# Nanobody edits at a strand and helix of a HicB family antitoxin

The target is a HicB family antitoxin of a type II toxin-antitoxin system from Verrucomicrobiae, and the sequence used may be one domain of the protein.

Target sequence: MRTIHYSLHREDGDYVAQCIDFDVSSFGATREEAIANLREAVELYLEDLPTDKTGPIISETCVGEFAVA

Starting nanobody: QVQLQESGGGLVQAGGSLRLSCAASGGTFSDYIMGWFRQAPGKEREFVAASVASGRATYYADSVRGRFTISRDNAKNTVYLEMNSLKPEDTAVYYCAAKDASSSKSKSISNADFWGQGTQVTVSS

Predicted complex (target, then binder):
């Protein structure tokens, strides 16, 4: 069992989920759909991951925004 | 019976871009996880990128993170690999792979049901 860290944002009418631990992303019409799609894809990714690759250790996940010109 | 045909390979300078295509025929394309693998001389074949059957999720090897993008067009039965910021280390034969997600307990693209014949990508320094 491992914890997966992700961010979620809305883009062109879809919710986009991006895994932080690995380069896995998904989208869906709702937050719940995008997260479910991400879980499925992460599970597929991990089936193919070499056993000696565990990814980064993530202690905190934050998301923010700021304006630019 | 699914047949996969890659195209778009070639010679490109480091920092350049290429777009690979893989046309699928036979079967029901929307049921397949589609992926790309590559094999450099003297090395084992390695995973590059995959798109789940629904097209709503993608995943990539760490070595191509931020540089490669997989996409699919179900109307054309085609999957693409857009490769940007190419490095000499990306030189390999690139293979398209397909896994039937509708009928298998394992959906691992590494155990793909069908493979293309490959297209050569060479990145010169």
């Amino acid at each position: 069992m491992r914890t997966i860290h992700y961010s979620l944002h809305r883009e062109d009418g879809d919710y986009v989920a991006q895994c932080i631990d690995f380069d896995v992303s998904s989208f869906g019409a709702t937050r719940e759909e995008a997260i479910a799609n991400l879980r499925e894809a992460v599970e597929l990714y991990l089936e193919d991951l070499p056993t000696d690759k565990t990814g980064p250790i993530i202690s905190e996940t934050c998301v923010g925004e700021f304006a630019v010109a | 019976q699914v047949q996969l045909q890659e195209s778009g390979g070639g010679l490109v300078q480091a920092g350049g871009s290429l777009r690979l295509s893989c046309a699928a025929s036979g079967g029901t394309f929307s049921d397949y996880i589609m992926g790309w693998f590559r094999q450099a001389p003297g090395k084992e074949r390695e995973f590059v990128a995959a798109s789940v059957a629904s097209g709503r999720a993608t995943y990539y090897a760490d070595s191509v993170r931020g540089r490669f993008t997989i996409s699919r067009d179900n109307a054309k039965n085609t999957v693409y690999l857009e490769m940007n910021s190419l490095k000499p280390e990306d030189t390999a034969v690139y293979y398209c792979a397909a896994k039937d997600a509708s009928s298998s307990k394992s959906k691992s693209i590494s155990n793909a049901d069908f493979w293309g014949q490959g297209t050569q990508v060479t990145v010169s320094s």

The site comprises a target strand from Val24 to Gly28, the preceding loop residue Asp23, and a helical surface extending from Glu33 to Asp48. The nanobody's CDR2 pairs with the strand, while CDR3 meets the acidic end of the helix. Numbering is sequential along each chain, with no antibody scheme applied.

All structures and binding effects described here are computed, not measured. Each candidate is made from, and compared with, the best design so far, called the reference. Edits always refer to nanobody residues.

## The CDR2 strand and CDR3 contacts

The first candidate, I33H+R56G+S108R, comes out behind the starting design in the prediction. Originally, Ile33 in CDR1 rests on target Leu44, Arg56 in CDR2 forms a salt bridge with target Glu33, and Ser108 in CDR3 hydrogen-bonds to target Asp48. The edited nanobody has no reliable placement, and the loss cannot be assigned to one edit.

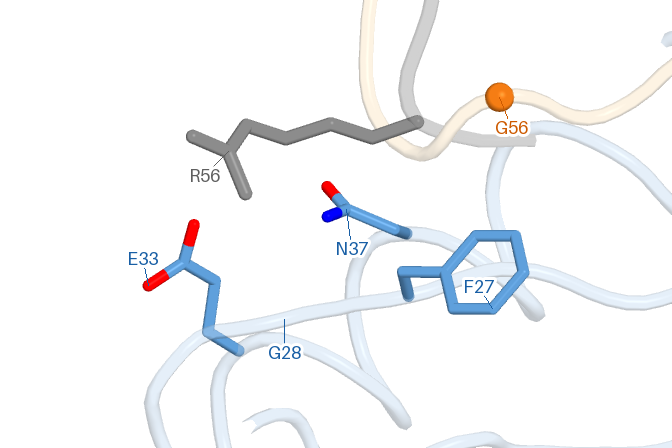
R56G near target Phe27, Gly28, Glu33 and Asn37, with the old side chain gray, the new one orange and target residues blue. The close-ups each come from a single predicted structure, whose polar contacts are dashed; the text follows the consensus of the predictions, so the two can differ.

S110D, in CDR3, also falls behind in the prediction. The Ser110 hydroxyl hydrogen-bonds to target Asp48, and aspartate would put one negative charge beside another. Repulsion is a likely cause, although the modelled complex is too uncertain to show it.

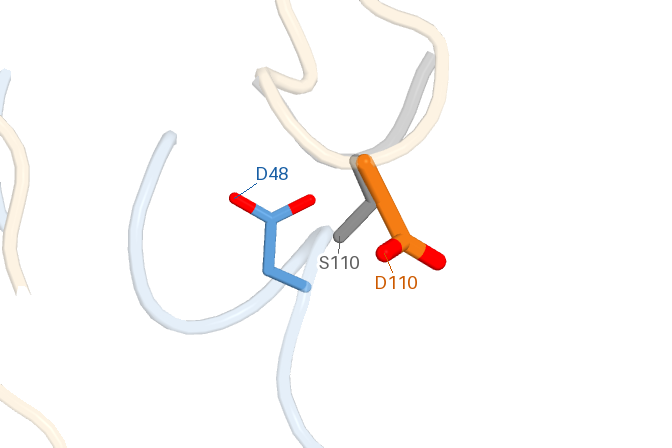
S110D beside target Asp48.

With T58I, the prediction puts the candidate behind. Thr58 in CDR2 binds target Ser25 through both backbone and side-chain hydrogen bonds. Isoleucine removes the hydroxyl and adds bulk; without a dependable pose, this result does not distinguish the two effects.

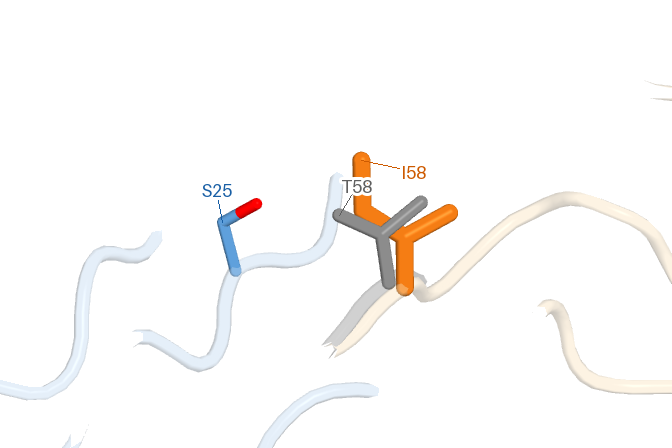
T58I beside target Ser25.

R56G+T58I+I109L comes out far behind in the prediction, and its binding mode is unresolved. Two edits alter neighbouring side chains along the target strand, while the third affects a CDR3 residue whose backbone hydrogen-bonds to target Asp48. Their contributions cannot be separated here.

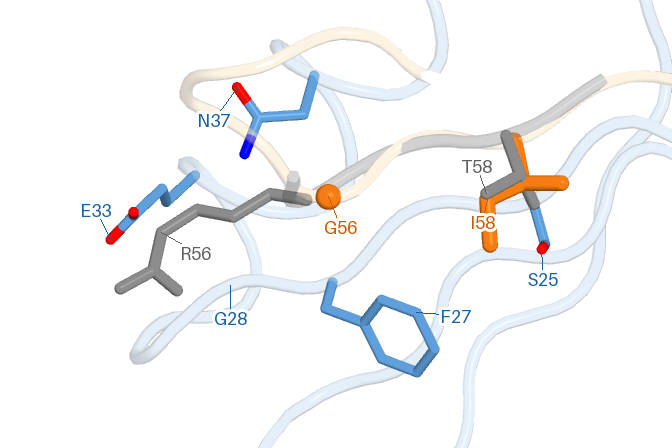
R56G and T58I with target Ser25, Phe27, Gly28, Glu33 and Asn37.

I109F leaves the candidate behind in the prediction. Ile109 holds target Asp48 through its backbone, which phenylalanine could in principle do too, yet no convincing complex emerges. The larger, rigid ring may disturb the way CDR3 sits against the helix.

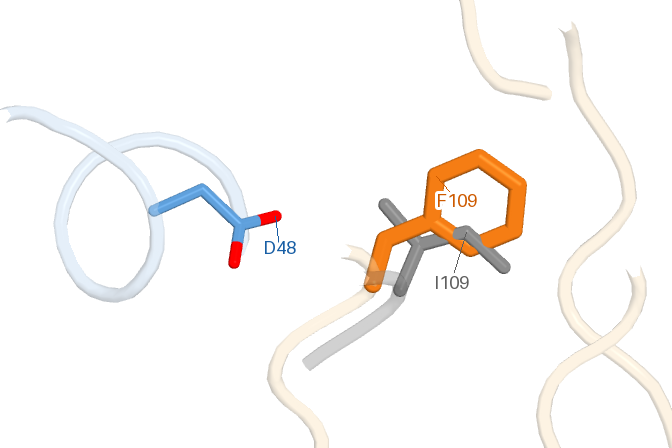
I109F near target Asp48.

For G55A+R56G+I109L, the predicted result is far behind the reference. Gly55 in CDR2 only grazes target Phe27, whereas Arg56 lies against that ring and reaches target Glu33. Shifting the glycine by one position removes the arginine side chain and may reshape the loop, but the new contacts cannot be read reliably.

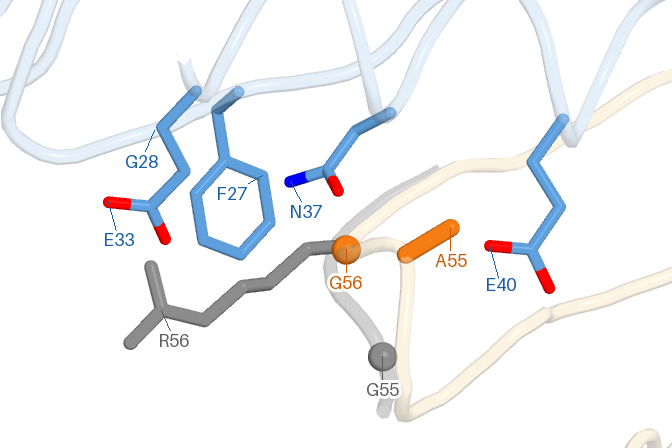
G55A and R56G with target Phe27, Gly28, Glu33, Asn37 and Glu40.

V52A+I109R+S110D ends far behind in the prediction, again with an uncertain pose. Val52 in CDR2 has only marginal contact with target Leu44. The other edits introduce charges at both positions that hold target Asp48, including the aspartate already disfavoured alone. An arginine beside it does not rescue this combination.

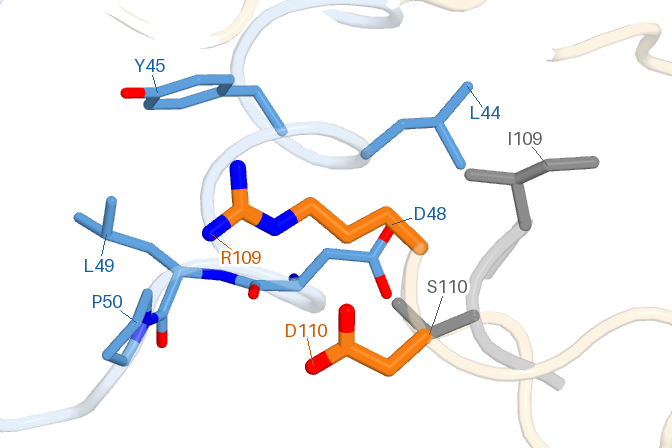
I109R and S110D, laid onto the earlier design's pose, with target Leu44, Tyr45, Asp48, Leu49 and Pro50.

The prediction places R56F behind the reference. Phenylalanine might replace the arginine's packing against target Phe27, but it cannot form the salt bridge to target Glu33. No trustworthy pose is obtained, so the importance of the charge remains an inference.

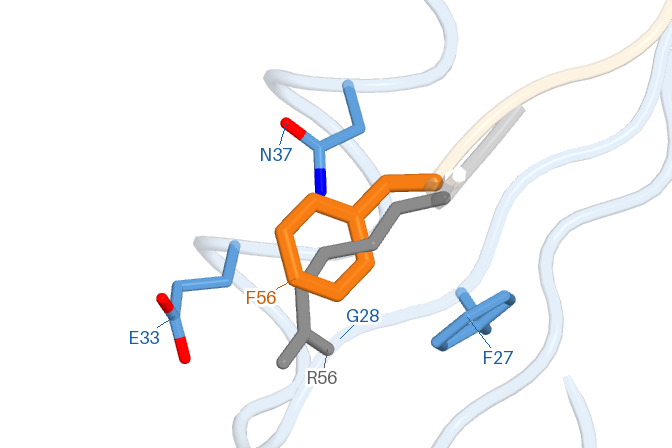
R56F with target Phe27, Gly28, Glu33 and Asn37.

T58V comes out ahead in the prediction and becomes the reference. Val58 keeps the backbone hydrogen bond to target Ser25 and gives up the side-chain one, so the hydroxyl is dispensable. Valine is close to threonine in size and well suited to a strand, which suggests that isoleucine's drawback is its extra bulk.

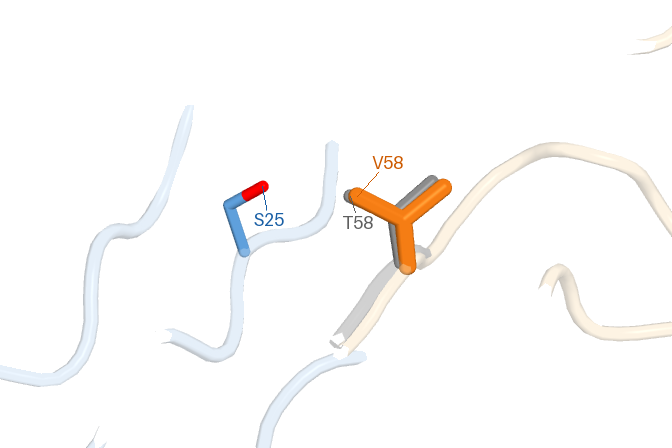
T58V beside target Ser25.

## Around the end of the helix

N111K is level with the reference in the prediction and is not retained. Neither asparagine nor lysine at this CDR3 position makes a persistent target contact, so the added charge finds no partner. Elsewhere, nanobody Ile33 gains packing on target Leu44, and nanobody Tyr59 loses packing on target Asp48.

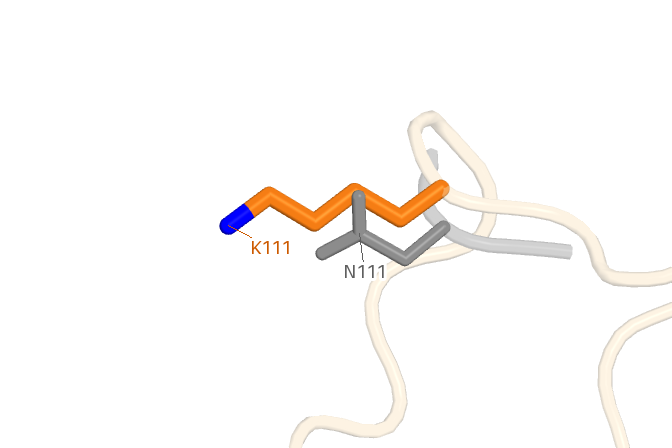
N111K, with no target residue close enough to be drawn.

R56G+V58P+S108V drops far behind in the prediction. Proline lacks a backbone NH and fits strands poorly, which may disrupt pairing with target Ser25. The other edits remove the side chains that bond to target Glu33 and Asp48. The pose is too doubtful to show which change matters most.

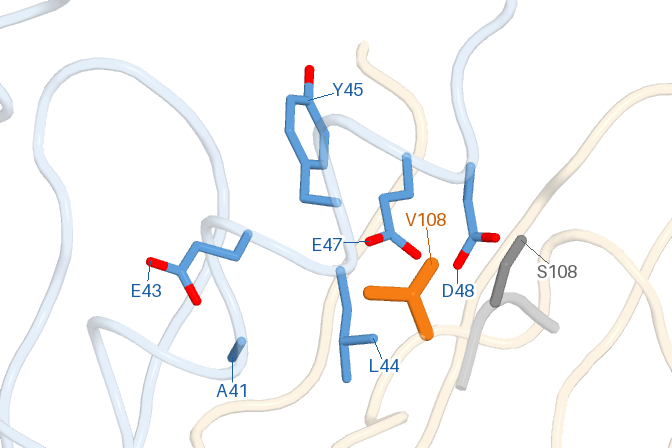
S108V, laid onto the earlier design's pose, with target Ala41, Glu43, Leu44, Tyr45, Glu47 and Asp48.

Y59F+S108G+S110T comes out behind in the prediction. In CDR2, Phe59 still packs on target Val24 and Tyr45 and adds Ala41, but loses the tyrosine's contacts with Leu44 and Asp48. Gly108 trades a hydrogen bond to target Asp48 for a backbone bond to Glu47, while Thr110 preserves the serine's bonds. Nanobody Ile109 gains packing on the helix, but Arg56 loses its salt bridge. The added packing apparently does not offset the polar losses.

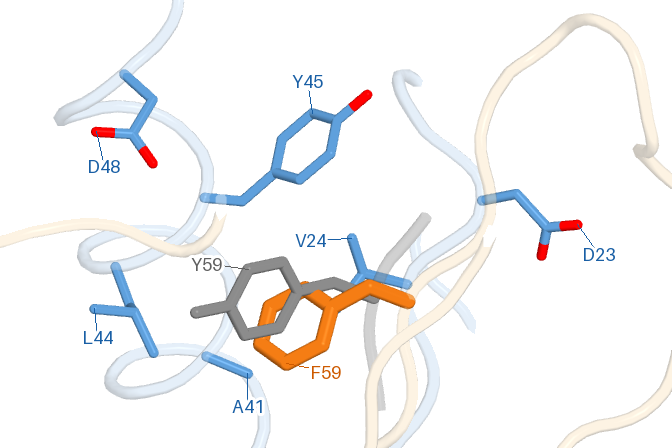
Y59F with target Asp23, Val24, Ala41, Leu44, Tyr45 and Asp48.

S108L alone is enough to put the candidate far behind in the prediction. Leucine packs against target Glu47 and Asp48 in place of the serine's hydrogen bond to Asp48, and nanobody Tyr59 stops packing on that aspartate. A bulky nonpolar group probably shields these carboxylates from water without offering them a bonding partner.

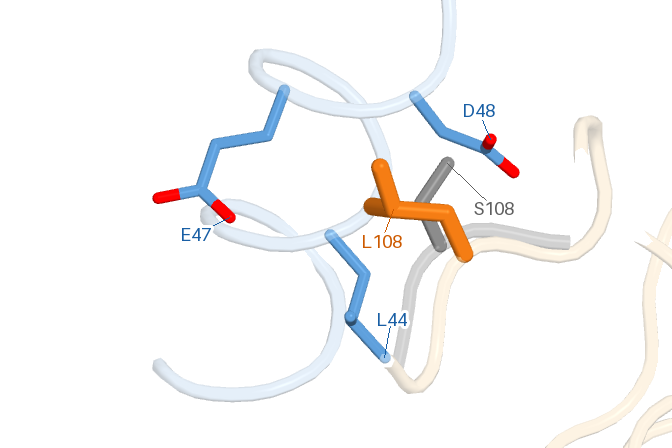
S108L with target Leu44, Glu47 and Asp48.

I109L moves ahead in the prediction and is carried forward. Leu109 keeps the backbone hydrogen bond to target Asp48 but no longer packs on it, and nanobody Tyr59 also loses contact with Asp48. Meanwhile, nanobody Ser106 gains a hydrogen bond to target Glu47, and nanobody Ile33 and Lys107 settle against target Leu44. The benefit may therefore come from a repositioning of the loops.

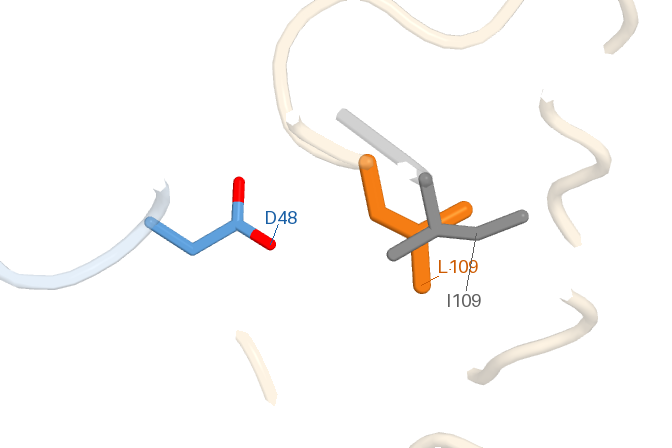
I109L near target Asp48.

## CDR2 and the helix face

With R56G+V58T+K107G, the candidate lands far behind in the prediction. It removes the salt bridge to target Glu33 and restores the less favoured threonine opposite target Ser25. It also strips the side chain from Lys107 in CDR3, which packs on target Leu44 and makes a backbone bond to Glu47. No credible pose remains to apportion the loss.

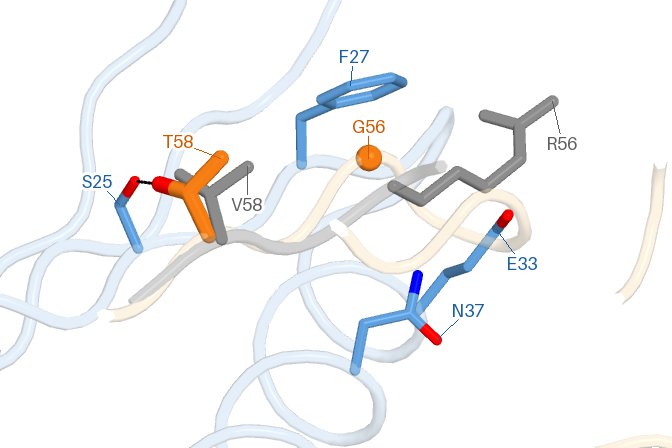
R56G and V58T with target Ser25, Phe27, Glu33 and Asn37.

G55V+R56Q+Y59A also finishes far behind in the prediction. Val55 gains packing on target Asn37 and Glu40 and a backbone bond to Asn37, and nanobody Val52 now rests on target Leu44. However, Gln56 keeps only the backbone bond to target Phe27, and Ala59 reaches target Val24 but not Leu44 or Tyr45. Losing the two large side chains plausibly outweighs the new contacts.

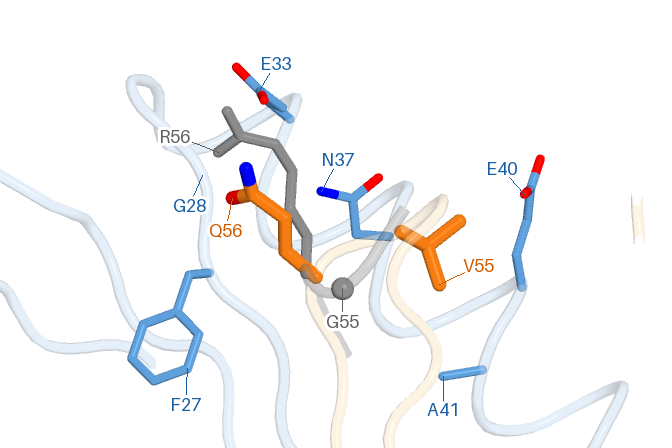
G55V and R56Q with target Phe27, Gly28, Glu33, Asn37, Glu40 and Ala41.

I33N+V52T+K99R comes out ahead in the prediction, and all three edits enter the reference. Asn33 only brushes target Leu44, Thr52 remains as peripheral as the valine, and position 99 in CDR3 still has no lasting target contact. Framework Phe47 of the nanobody now packs on target Asp48 and Leu49, and Tyr59 regains its hydrogen bond to Asp48. Nanobody Lys107 and Ser108 lose backbone bonds to target Glu47, and Lys107 leaves Leu44. The gain seems indirect and cannot be credited to any single edit.

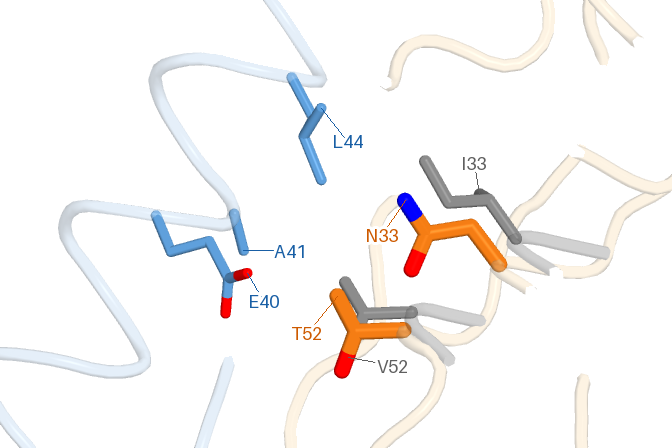
I33N and V52T with target Glu40, Ala41 and Leu44.

The reversion L109I makes essentially no difference in the prediction, so leucine stays. Isoleucine keeps the backbone bond to target Asp48 and adds packing there, while nanobody Ser108 loses a hydrogen bond to target Glu47. Leucine's earlier advantage thus appears to depend on the surrounding sequence.

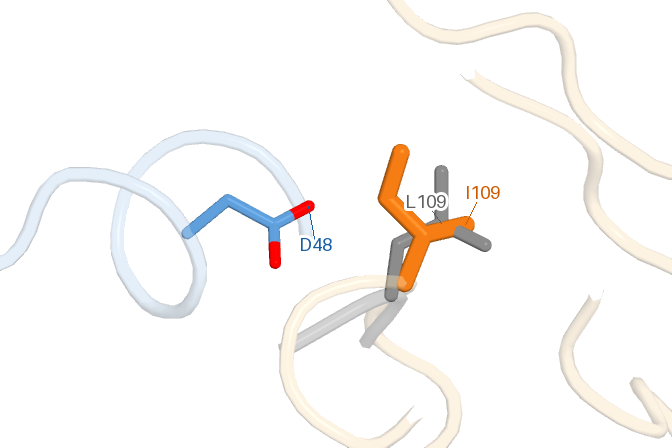
L109I near target Asp48.

Made on its own, R56G comes out behind in the prediction and is discarded. Gly56 retains the backbone hydrogen bond to target Phe27 but loses both the packing on its ring and the salt bridge to target Glu33. The arginine side chain therefore appears to contribute beyond strand pairing, and its absence may explain part of the earlier losses.

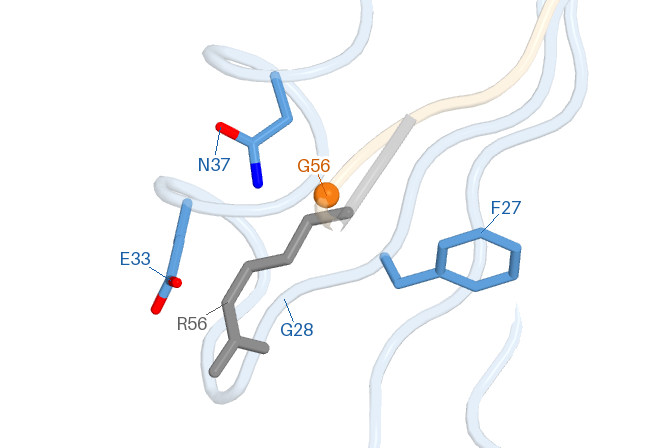
R56G with target Phe27, Gly28, Glu33 and Asn37.

## What the target wants from a binder

The best design carries I33N+V52T+T58V+K99R+I109L. It comes out far ahead of the start in the prediction, and its interface is modelled with confidence.

Final nanobody: QVQLQESGGGLVQAGGSLRLSCAASGGTFSDYNMGWFRQAPGKEREFVAASTASGRAVYYADSVRGRFTISRDNAKNTVYLEMNSLKPEDTAVYYCAARDASSSKSKSLSNADFWGQGTQVTVSS

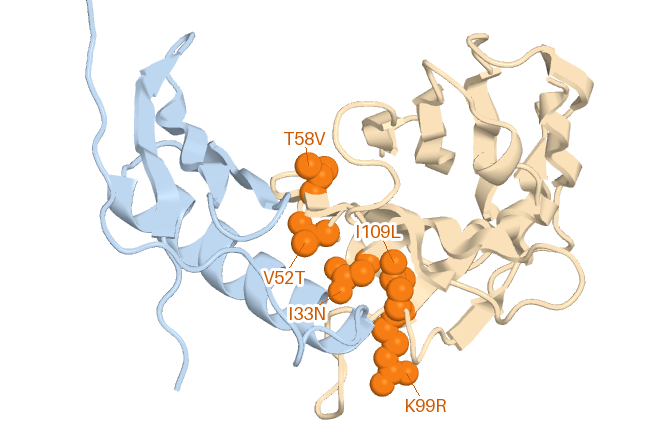
The final complex, with the target pale blue, the nanobody pale orange and side chains that differ from the start as orange spheres.

Along the target strand, the predictions favor backbone pairing of nanobody positions 56, 58 and 60 with target Phe27, Ser25 and Asp23. Position 56 prefers arginine, which packs on target Phe27 and pairs with Glu33, while position 58 prefers a compact valine. Tyr59, present in every reference, spans target Val24, Leu44 and Tyr45 and offers a hydroxyl to Asp48.

At the end of the helix, they favor small hydrogen-bonding side chains: Ser106 and Ser108 for target Glu47, and Ser110 for target Asp48. Position 109 binds Asp48 through its backbone and accepts leucine or isoleucine. The nanobody framework completes the interface, with Phe47 and Ala61 against target Leu49, Asp62 bonded to target Tyr45, and Arg65 against target Asp23.

The predictions argue against glycine or phenylalanine at nanobody position 56, isoleucine at 58, leucine at 108, phenylalanine at 109 and aspartate at 110. Proline in the paired strand and truncation of Tyr59 also look unfavourable, although both appear only alongside other edits.